Mutations at the interface of an antibody Fv with a Terrabacteria protein

The target is a protein-tyrosine-phosphatase-like N-terminal domain-containing protein from the Terrabacteria group: MKVGFDATVLKQIQSEVRTIKAEYHGVVPEESIDRVADESIQRLADSRVPQFVPLFVGRFTRERLRELVKSGGESEN

The starting Fv is: VH: QVQLVQSGAEVKKPGASVKVSCKAFGYTFTKYYIHWVRQAPGQGLEWVGWINPKSGNTNYAQKFQGRVTMTRDTSISTAYMELSRLRSDDTAVYYCARADLFPRAMDIWGQGTMVTVSS VL: DIQMTQSPSSVSASVGDRVTIACRASESIDDFLNWYQQRPGKAPQLLIYAADRLKSGVPSRFSGSGSGTDFTLTINSLQPEDFATYYCQQGLVLPLTFGGGTKLEIK

Co-folded model of the target and the binder:
Amino acid sequence: MKVGFDATVLKQIQSEVRTIKAEYHGVVPEESIDRVADESIQRLADSRVPQFVPLFVGRFTRERLRELVKSGGESEN
Amino acid sequence: QVQLVQSGAEVKKPGASVKVSCKAFGYTFTKYYIHWVRQAPGQGLEWVGWINPKSGNTNYAQKFQGRVTMTRDTSISTAYMELSRLRSDDTAVYYCARADLFPRAMDIWGQGTMVTVSS
Amino acid sequence: DIQMTQSPSSVSASVGDRVTIACRASESIDDFLNWYQQRPGKAPQLLIYAADRLKSGVPSRFSGSGSGTDFTLTINSLQPEDFATYYCQQGLVLPLTFGGGTKLEIK
Repeated sequence: MKVGFDATVLKQIQSEVRTIKAEYHGVVPEESIDRVADESIQRLADSRVPQFVPLFVGRFTRERLRELVKSGGESEN
Repeated sequence: QVQLVQSGAEVKKPGASVKVSCKAFGYTFTKYYIHWVRQAPGQGLEWVGWINPKSGNTNYAQKFQGRVTMTRDTSISTAYMELSRLRSDDTAVYYCARADLFPRAMDIWGQGTMVTVSS
Repeated sequence: DIQMTQSPSSVSASVGDRVTIACRASESIDDFLNWYQQRPGKAPQLLIYAADRLKSGVPSRFSGSGSGTDFTLTINSLQPEDFATYYCQQGLVLPLTFGGGTKLEIK
């Protein structure tokens, strides 16, 4: 059995990341979103239930972006 | 500075094995897959396989299945590729490269290790 | 396996020229297409990922386009350091596969 995501899962991850980029447009640069998303994907790289990976990538990525915005953008405006 | 540093050139006879090392610097070794890609003299690039340094899980291209073994030692941030039962058409430069999981782009490459197989 | 076909296999051009290199996948790979530059005697270096995204530090004269099966790398205003071999690579389906390369030579 080959280790790694099949094409269907990869496309679903891509779709989730694009949705997140739309959510954070003008708030977080796309390069930073890509970096955070890659970290989330790496956490799940060997998942035994790959069909759920896109959902969890979405959750972990948003969680990390909220932390980044809070810590990097904690200014009074 | 982020870099991958590979072991030196090897000269082998047909039937022997070779083990190439790839040491990572300047980043968290377990956060990225390590790919192995080879290039025969004057030829293009050929993917050999990958290893996930965190788990040790691997995926090999079918033509190398049964002859290649990829391992790592996380305590020294080093990946290894061993190719057995060498033949003359295994003569190539072997690269290690770091890649993300999406879109599997190899953003940092080692300097390459020349493996020459000759009788 | 997904076969990646590059054209042309070589091209001669002058400094200042605009050069276009084509890459075709045997089946759809959406935008899972990466481009590499390899200078003589050196390791490949990533130029473009996800079809059209420049790696940080890559000059803006490089651009990528396409999706599905047909992709293009464009170099505007060719510079002396751009004479190299260029490879496309698909990242969607294992085994990962590369195009045969396009050698860009000085005219």

The site comprises a helix running through target Ala7 to Arg18, a helical stretch from Glu31 to Arg43, and loops at Met1 to Phe5 and Ala45 to Asp46. Initially, VL meets the first helix, CDR-H3 reaches both helices, and CDR-H2 touches the loops. Antibody residues are marked VH or VL and numbered sequentially along each chain; unmarked residues belong to the target. All structures and changes in binding are computed rather than measured. Each round mutates the best design so far, called the reference.

1. VH Asn57Glu is paired with VL Asp30Pro. The asparagine rests against target Val3, and the aspartate forms a salt bridge with Lys11. Predicted affinity decreases, and the complex cannot be modelled reliably. Losing the salt bridge or constraining CDR-L1 may contribute, but the two mutations are not separated here.

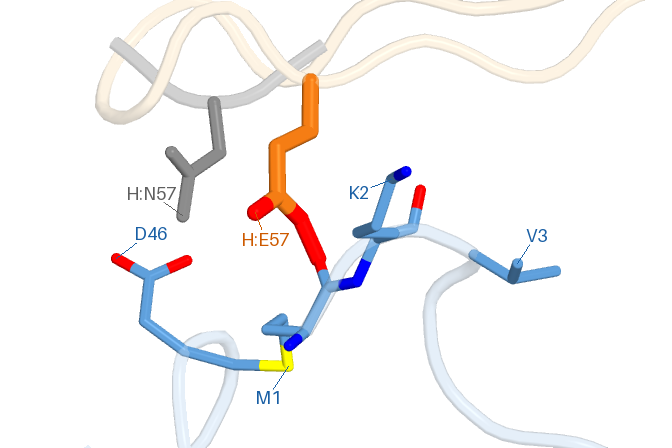
VH Asn57Glu near target Met1, Lys2, Val3 and Asp46, with the old side chain gray, the new one orange and target residues blue. Throughout, dashed lines are the polar contacts of just the one model drawn; the description keeps to bonds found in a majority of the models.

2. This round combines VH Tyr32Glu, VH Arg104Val and VL Arg53Lys. The tyrosine grazes target Gln42, VH Arg104 hydrogen-bonds to the Phe5 backbone, and VL Arg53 pairs with Glu30 while lying near Lys21. The variant underperforms in silico. Its placement is uncertain, although valine's inability to donate a side-chain hydrogen bond is one plausible cost.

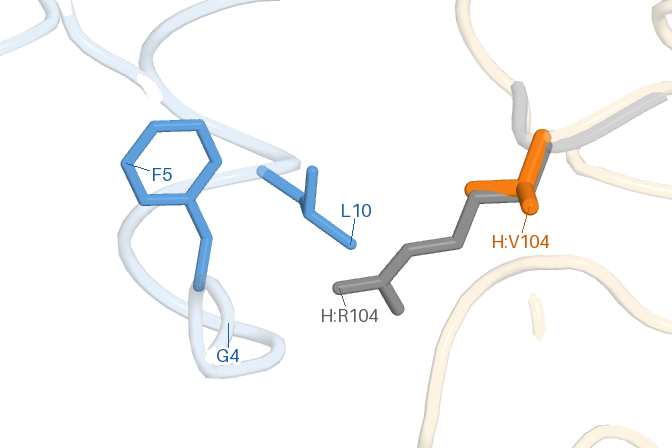
VH Arg104Val, superimposed on the reference pose, with target Gly4, Phe5 and Leu10.

3. VH Asn57Glu is now made alone, replacing the CDR-H2 residue that contacts target Val3. The Fv is predicted to bind more weakly, so this mutation is a liability even without the proline of round 1. No dependable structure emerges; the longer side chain may fit poorly beside the target's N-terminus.

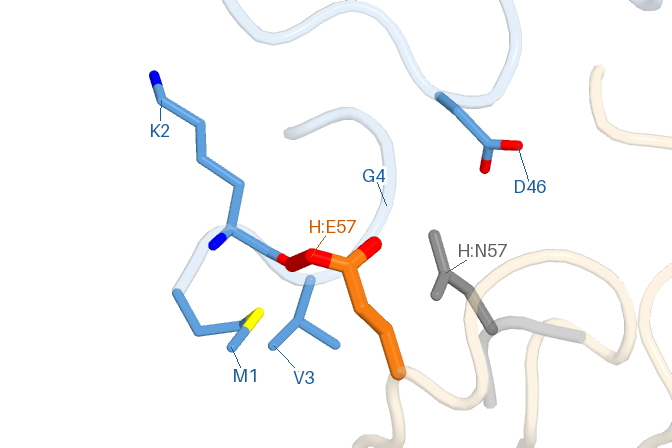
VH Asn57Glu with target Met1 to Gly4 and Asp46.

4. VH Asp100Leu and VH Phe102Met alter CDR-H3, where the aspartate lies near the like-charged target Asp38 and the phenylalanine contacts Gln14 and Ile41. Predicted affinity increases, and this variant becomes the reference. The leucine lies against Asp38, while the methionine reaches Leu10, Ile13, Gln14 and Ile41 and bonds to Asp38 through its backbone. VH Asn59 loses its hydrogen bond to Val3. Relief of repulsion and a better fit between the helices are both plausible contributors.

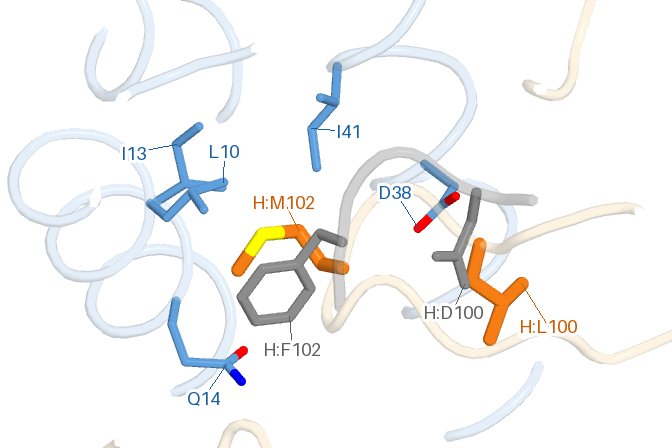
VH Phe102Met and VH Asp100Leu with target Leu10, Ile13, Gln14, Asp38 and Ile41.

5. VH Ala99Asn changes a residue with no persistent target contact, and VH Met102His replaces the methionine between the helices. Predicted affinity is essentially unchanged, and the reference stands. The asparagine also finds no partner. Histidine keeps Gln14, Ile41 and the backbone bond to Asp38, but trades Leu10 and Ile13 for Val17. VH Asn59 regains its bond as VH Trp50 leaves Gly4, so gains and losses may cancel.

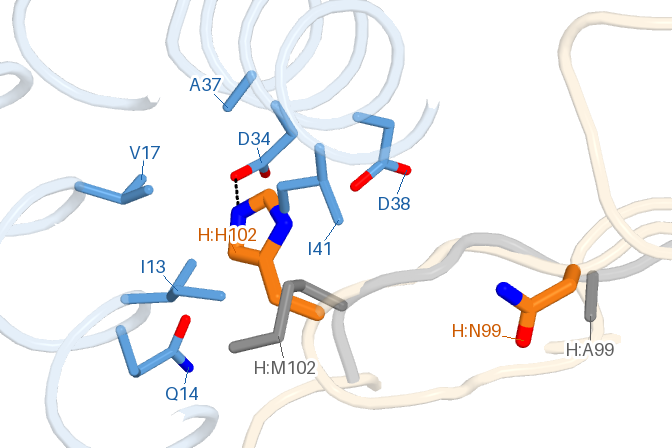
VH Met102His and VH Ala99Asn with target Ile13, Gln14, Val17, Asp38 and Ile41.

6. VH Asn57Trp replaces an amide that, in the current reference, hydrogen-bonds to target Asp46. The mutation is computed to be unfavorable. The new contacts cannot be assigned, but together with the glutamate result this suggests limited room for longer side chains.

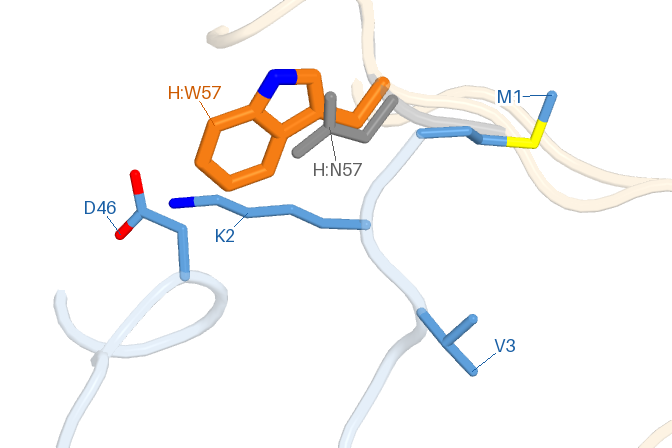
VH Asn57Trp with target Met1, Lys2, Val3 and Asp46.

7. VH Leu101Gln and VL Leu92Thr exchange two leucines, the first lying on target Asp38, Ile41 and Gln42, the second on Ala7, Leu10 and Lys11. The variant is predicted to bind more weakly. Glutamine retains contact with Asp38 and Ile41 and adds a hydrogen bond to Gln42, whereas threonine only brushes Ala7 and Leu10. The added bond probably fails to repay the lost nonpolar packing.

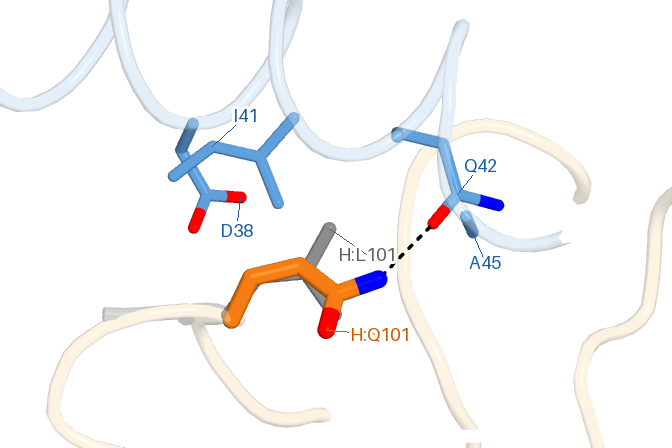
VH Leu101Gln with target Asp38, Ile41, Gln42 and Ala45.

8. VH Asn57Asp accompanies VL Asp30Ser and VL Arg53Ser. The original residues respectively bond to target Asp46, pair with Lys11, and pair with Glu30 close to Lys21. The combination outperforms the reference in silico and replaces it. VH Asp57 lightly touches Met1 and Lys2, VL Ser30 still contacts Lys11, and VL Ser53 skims Lys21 and Glu30. Removing a positive charge near Lys21 may help, but with salt bridges lost, along with the contact of VH Trp50 with Gly4, the contacts do not readily explain the gain.

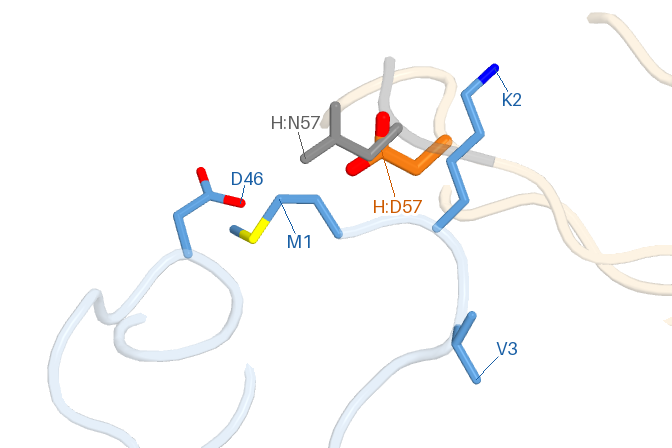
VH Asn57Asp with target Met1, Lys2, Val3 and Asp46.

9. VH Met102Lys changes the side chain lodged among target Leu10, Ile13, Gln14 and Ile41. Predicted affinity decreases sharply, and no trustworthy pose is found. Lysine is also long and flexible, so the likely penalty is placing a charge in a largely nonpolar patch.

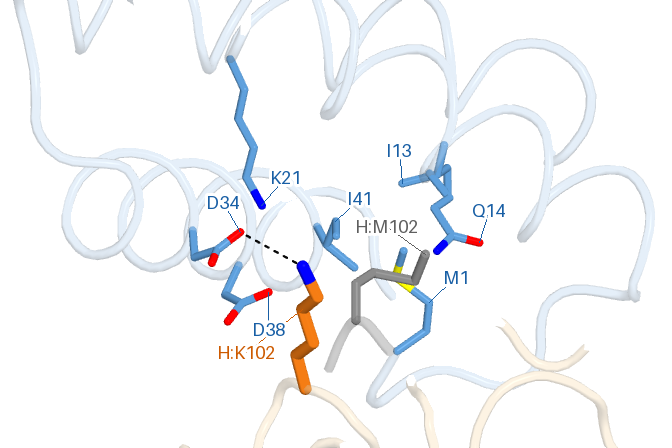
VH Met102Lys with target Ile13, Gln14, Asp34, Asp38 and Ile41.

10. VL Asp31Pro replaces a CDR-L1 residue that hydrogen-bonds to target Gln14 and forms a salt bridge with Arg18. It is computed to be strongly unfavorable, leaving the binding geometry unresolved. Proline can reproduce neither side-chain interaction and may also distort the loop.

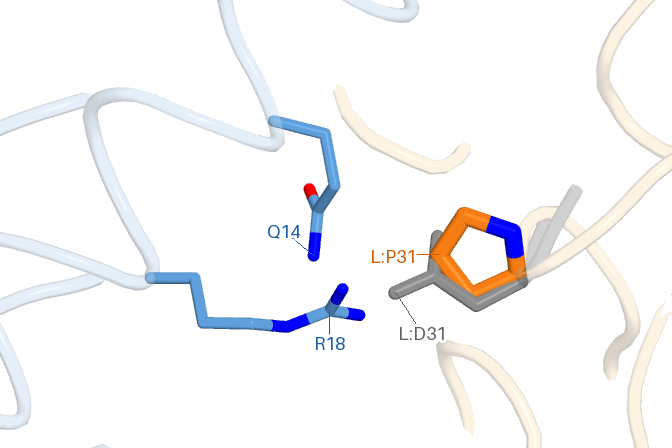
VL Asp31Pro with target Gln14 and Arg18.

11. VH Leu101Gly, VH Met102Trp and VL Ser53Met are introduced together. The leucine contacts target Asp38 and Ile41, the methionine spans the helices, and the serine just reaches Lys21 and Glu30. The variant underperforms greatly in silico and has no reliable orientation. Removing one side chain while enlarging its neighbor may disrupt CDR-H3 packing.

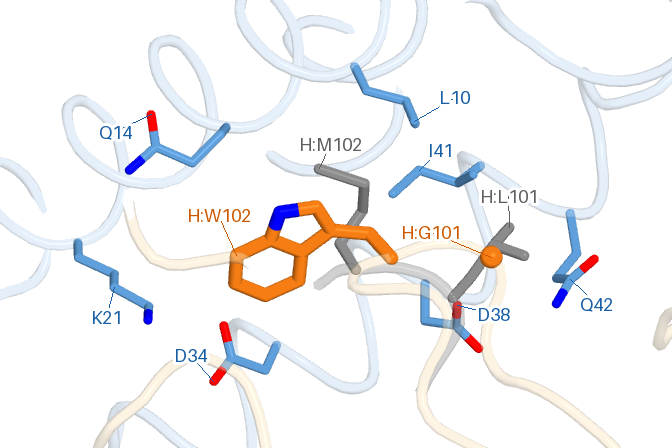
VH Met102Trp and VH Leu101Gly with target Leu10, Gln14, Asp38, Ile41 and Gln42.

12. VH Leu100Asp and VH Met102Phe restore two starting residues. In the reference, the leucine only grazes target Asp38, while the methionine contacts Leu10, Ile13, Gln14 and Ile41. The Fv is predicted to bind far more weakly. Although its contacts are uncertain, this agrees with round 4 and may reflect renewed repulsion from Asp38, a less adaptable ring, or both.

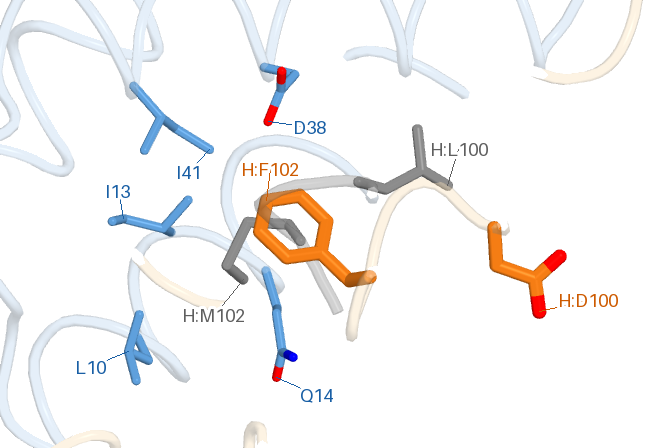
VH Met102Phe and VH Leu100Asp with target Leu10, Ile13, Gln14, Asp38 and Ile41.

13. VH Asn59Tyr, VH Met102Trp and VL Ser30Tyr place aromatics at positions that respectively brush target Val3, bridge the helices and contact Lys11. Predicted affinity decreases. VH Tyr59 rests on Val3, VL Tyr30 hydrogen-bonds to Lys11, and the tryptophan gains Val17 and Asp34 but loses Leu10. Elsewhere, VH Arg104 bonds to Phe5 again, VH Lys31 loses its salt bridge to Glu39, and VL Leu92 leaves Lys11. The added bulk may displace useful interactions.

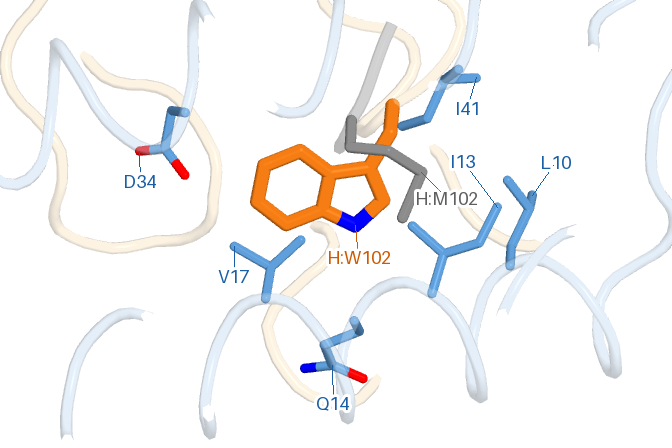
VH Met102Trp with target Leu10, Ile13, Gln14, Val17, Asp34 and Ile41.

14. VH Tyr33Gly is combined with VL Leu92Phe. The tyrosine now has no consistent target contact, while the leucine covers Ala7, Leu10 and Lys11. The pair is computed to be highly unfavorable, without a well-defined complex. Phenylalanine may crowd the helix, or glycine may remove support for the VH loops.

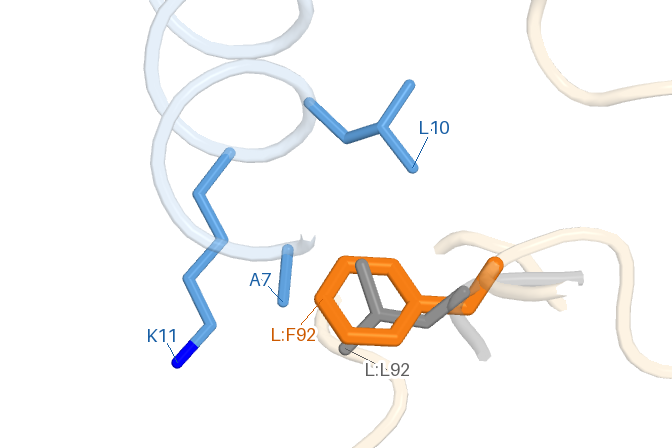
VL Leu92Phe with target Ala7, Leu10 and Lys11.

15. VH Leu101Gly is made alone, at a residue that lies against target Asp38 and Ile41 and bonds to Asp38 through its backbone. Predicted affinity decreases steeply. No pose is dependable, but lost packing and a more flexible loop are likely causes, and this mutation could suffice to explain round 11.

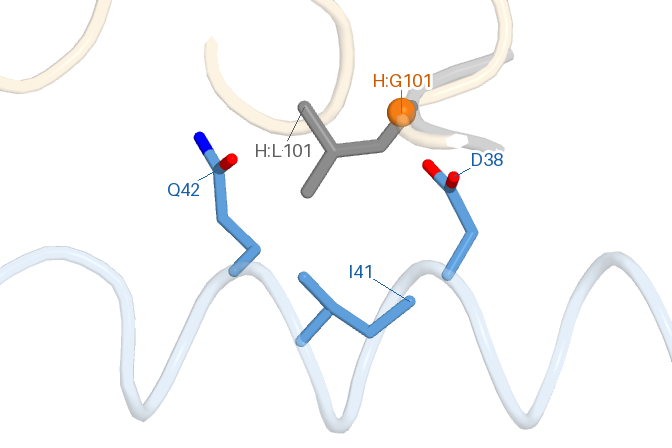
VH Leu101Gly, superimposed on the reference pose, with target Asp38, Ile41 and Gln42.

16. This round introduces VH Tyr33Arg, VL Phe32Trp and VL Ser56Phe. The tyrosine lacks a steady partner, the phenylalanine lies across target Leu10, Lys11 and Gln14, and the serine skims Glu31. The variant is predicted to bind much more weakly, and its contacts are unresolved. Tryptophan may be too large for the helix face, though any of the three could be responsible.

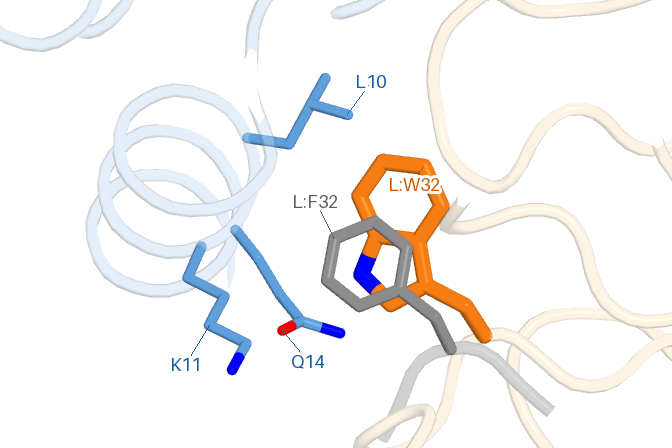
VL Phe32Trp with target Leu10, Lys11 and Gln14.

17. VH Arg104Gln alters a residue in light contact with target Val3, Phe5 and Leu10. The mutant underperforms in silico. Glutamine makes no lasting contact, suggesting that arginine's reach or charge matters, as the valine of round 2 also hints.

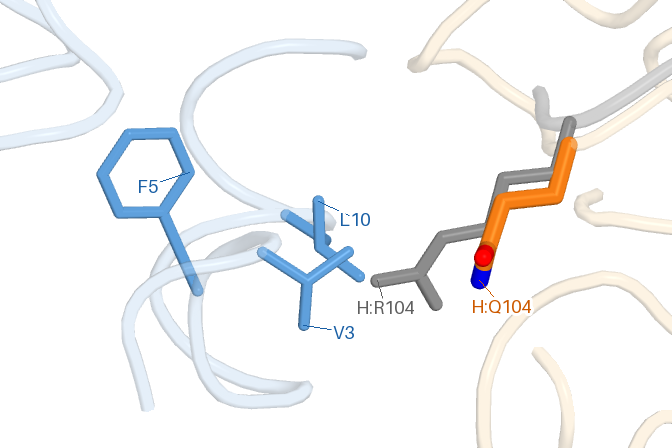
VH Arg104Gln with target Val3, Phe5 and Leu10.

18. VH Pro103Tyr alters a residue in light contact with target Gln14. The Fv is predicted to bind more tightly and becomes the reference. Tyrosine lies against Gln14 and hydrogen-bonds to it. VH Trp50 regains Gly4, VH Lys54 meets Gln42, VH Met102 exchanges Leu10 for Val17, and VL Ser30 leaves Lys11. The gain probably reflects both the direct interaction and a resettling of the loops.

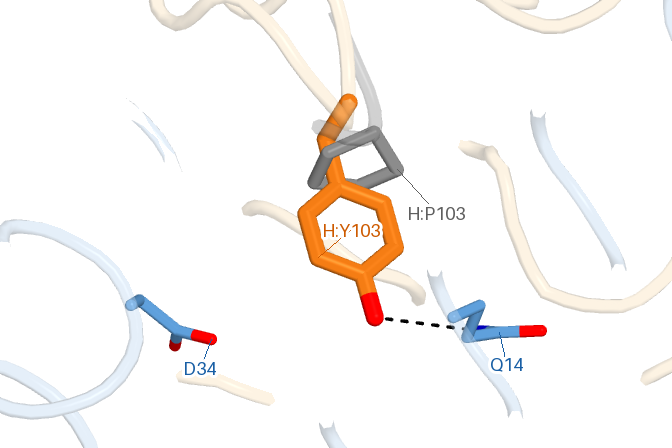
VH Pro103Tyr with target Gln14 and Asp34.

The best design overall comes from round 18: VH: QVQLVQSGAEVKKPGASVKVSCKAFGYTFTKYYIHWVRQAPGQGLEWVGWINPKSGDTNYAQKFQGRVTMTRDTSISTAYMELSRLRSDDTAVYYCARALLMYRAMDIWGQGTMVTVSS VL: DIQMTQSPSSVSASVGDRVTIACRASESISDFLNWYQQRPGKAPQLLIYAADSLKSGVPSRFSGSGSGTDFTLTINSLQPEDFATYYCQQGLVLPLTFGGGTKLEIK

It carries VH Asn57Asp, Asp100Leu, Phe102Met and Pro103Tyr, with VL Asp30Ser and Arg53Ser. It is predicted to bind far more tightly than the starting Fv, and its interface is modelled with moderate confidence.

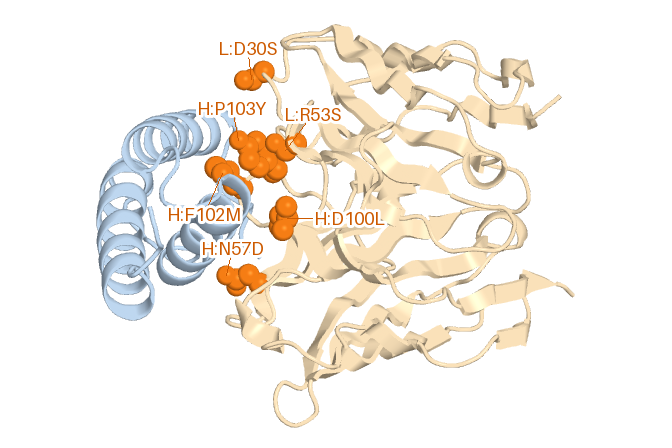
The final complex, with the target pale blue, the Fv pale orange and side chains that differ from the start as orange spheres.

The predictions favor a CDR-H3 that spans both target helices: leucine at VH 101 against Asp38 and Ile41, flexible methionine at VH 102 together with uncharged leucine at VH 100, tyrosine at VH 103 for Gln14, and arginine at VH 104 reaching the Phe5 backbone. Along the first helix, they favor keeping acidic VL Asp31 opposite Gln14 and Arg18 and, on evidence from combined mutations only, nonpolar VL Phe32 and VL Leu92 over Leu10 and Lys11. The salt bridges at VL 30 and VL 53 appear dispensable. The predictions disfavor glycine at VH 101, lysine at VH 102, proline at VL 31 and long side chains at VH 57, and no variant introducing tryptophan improves on its reference.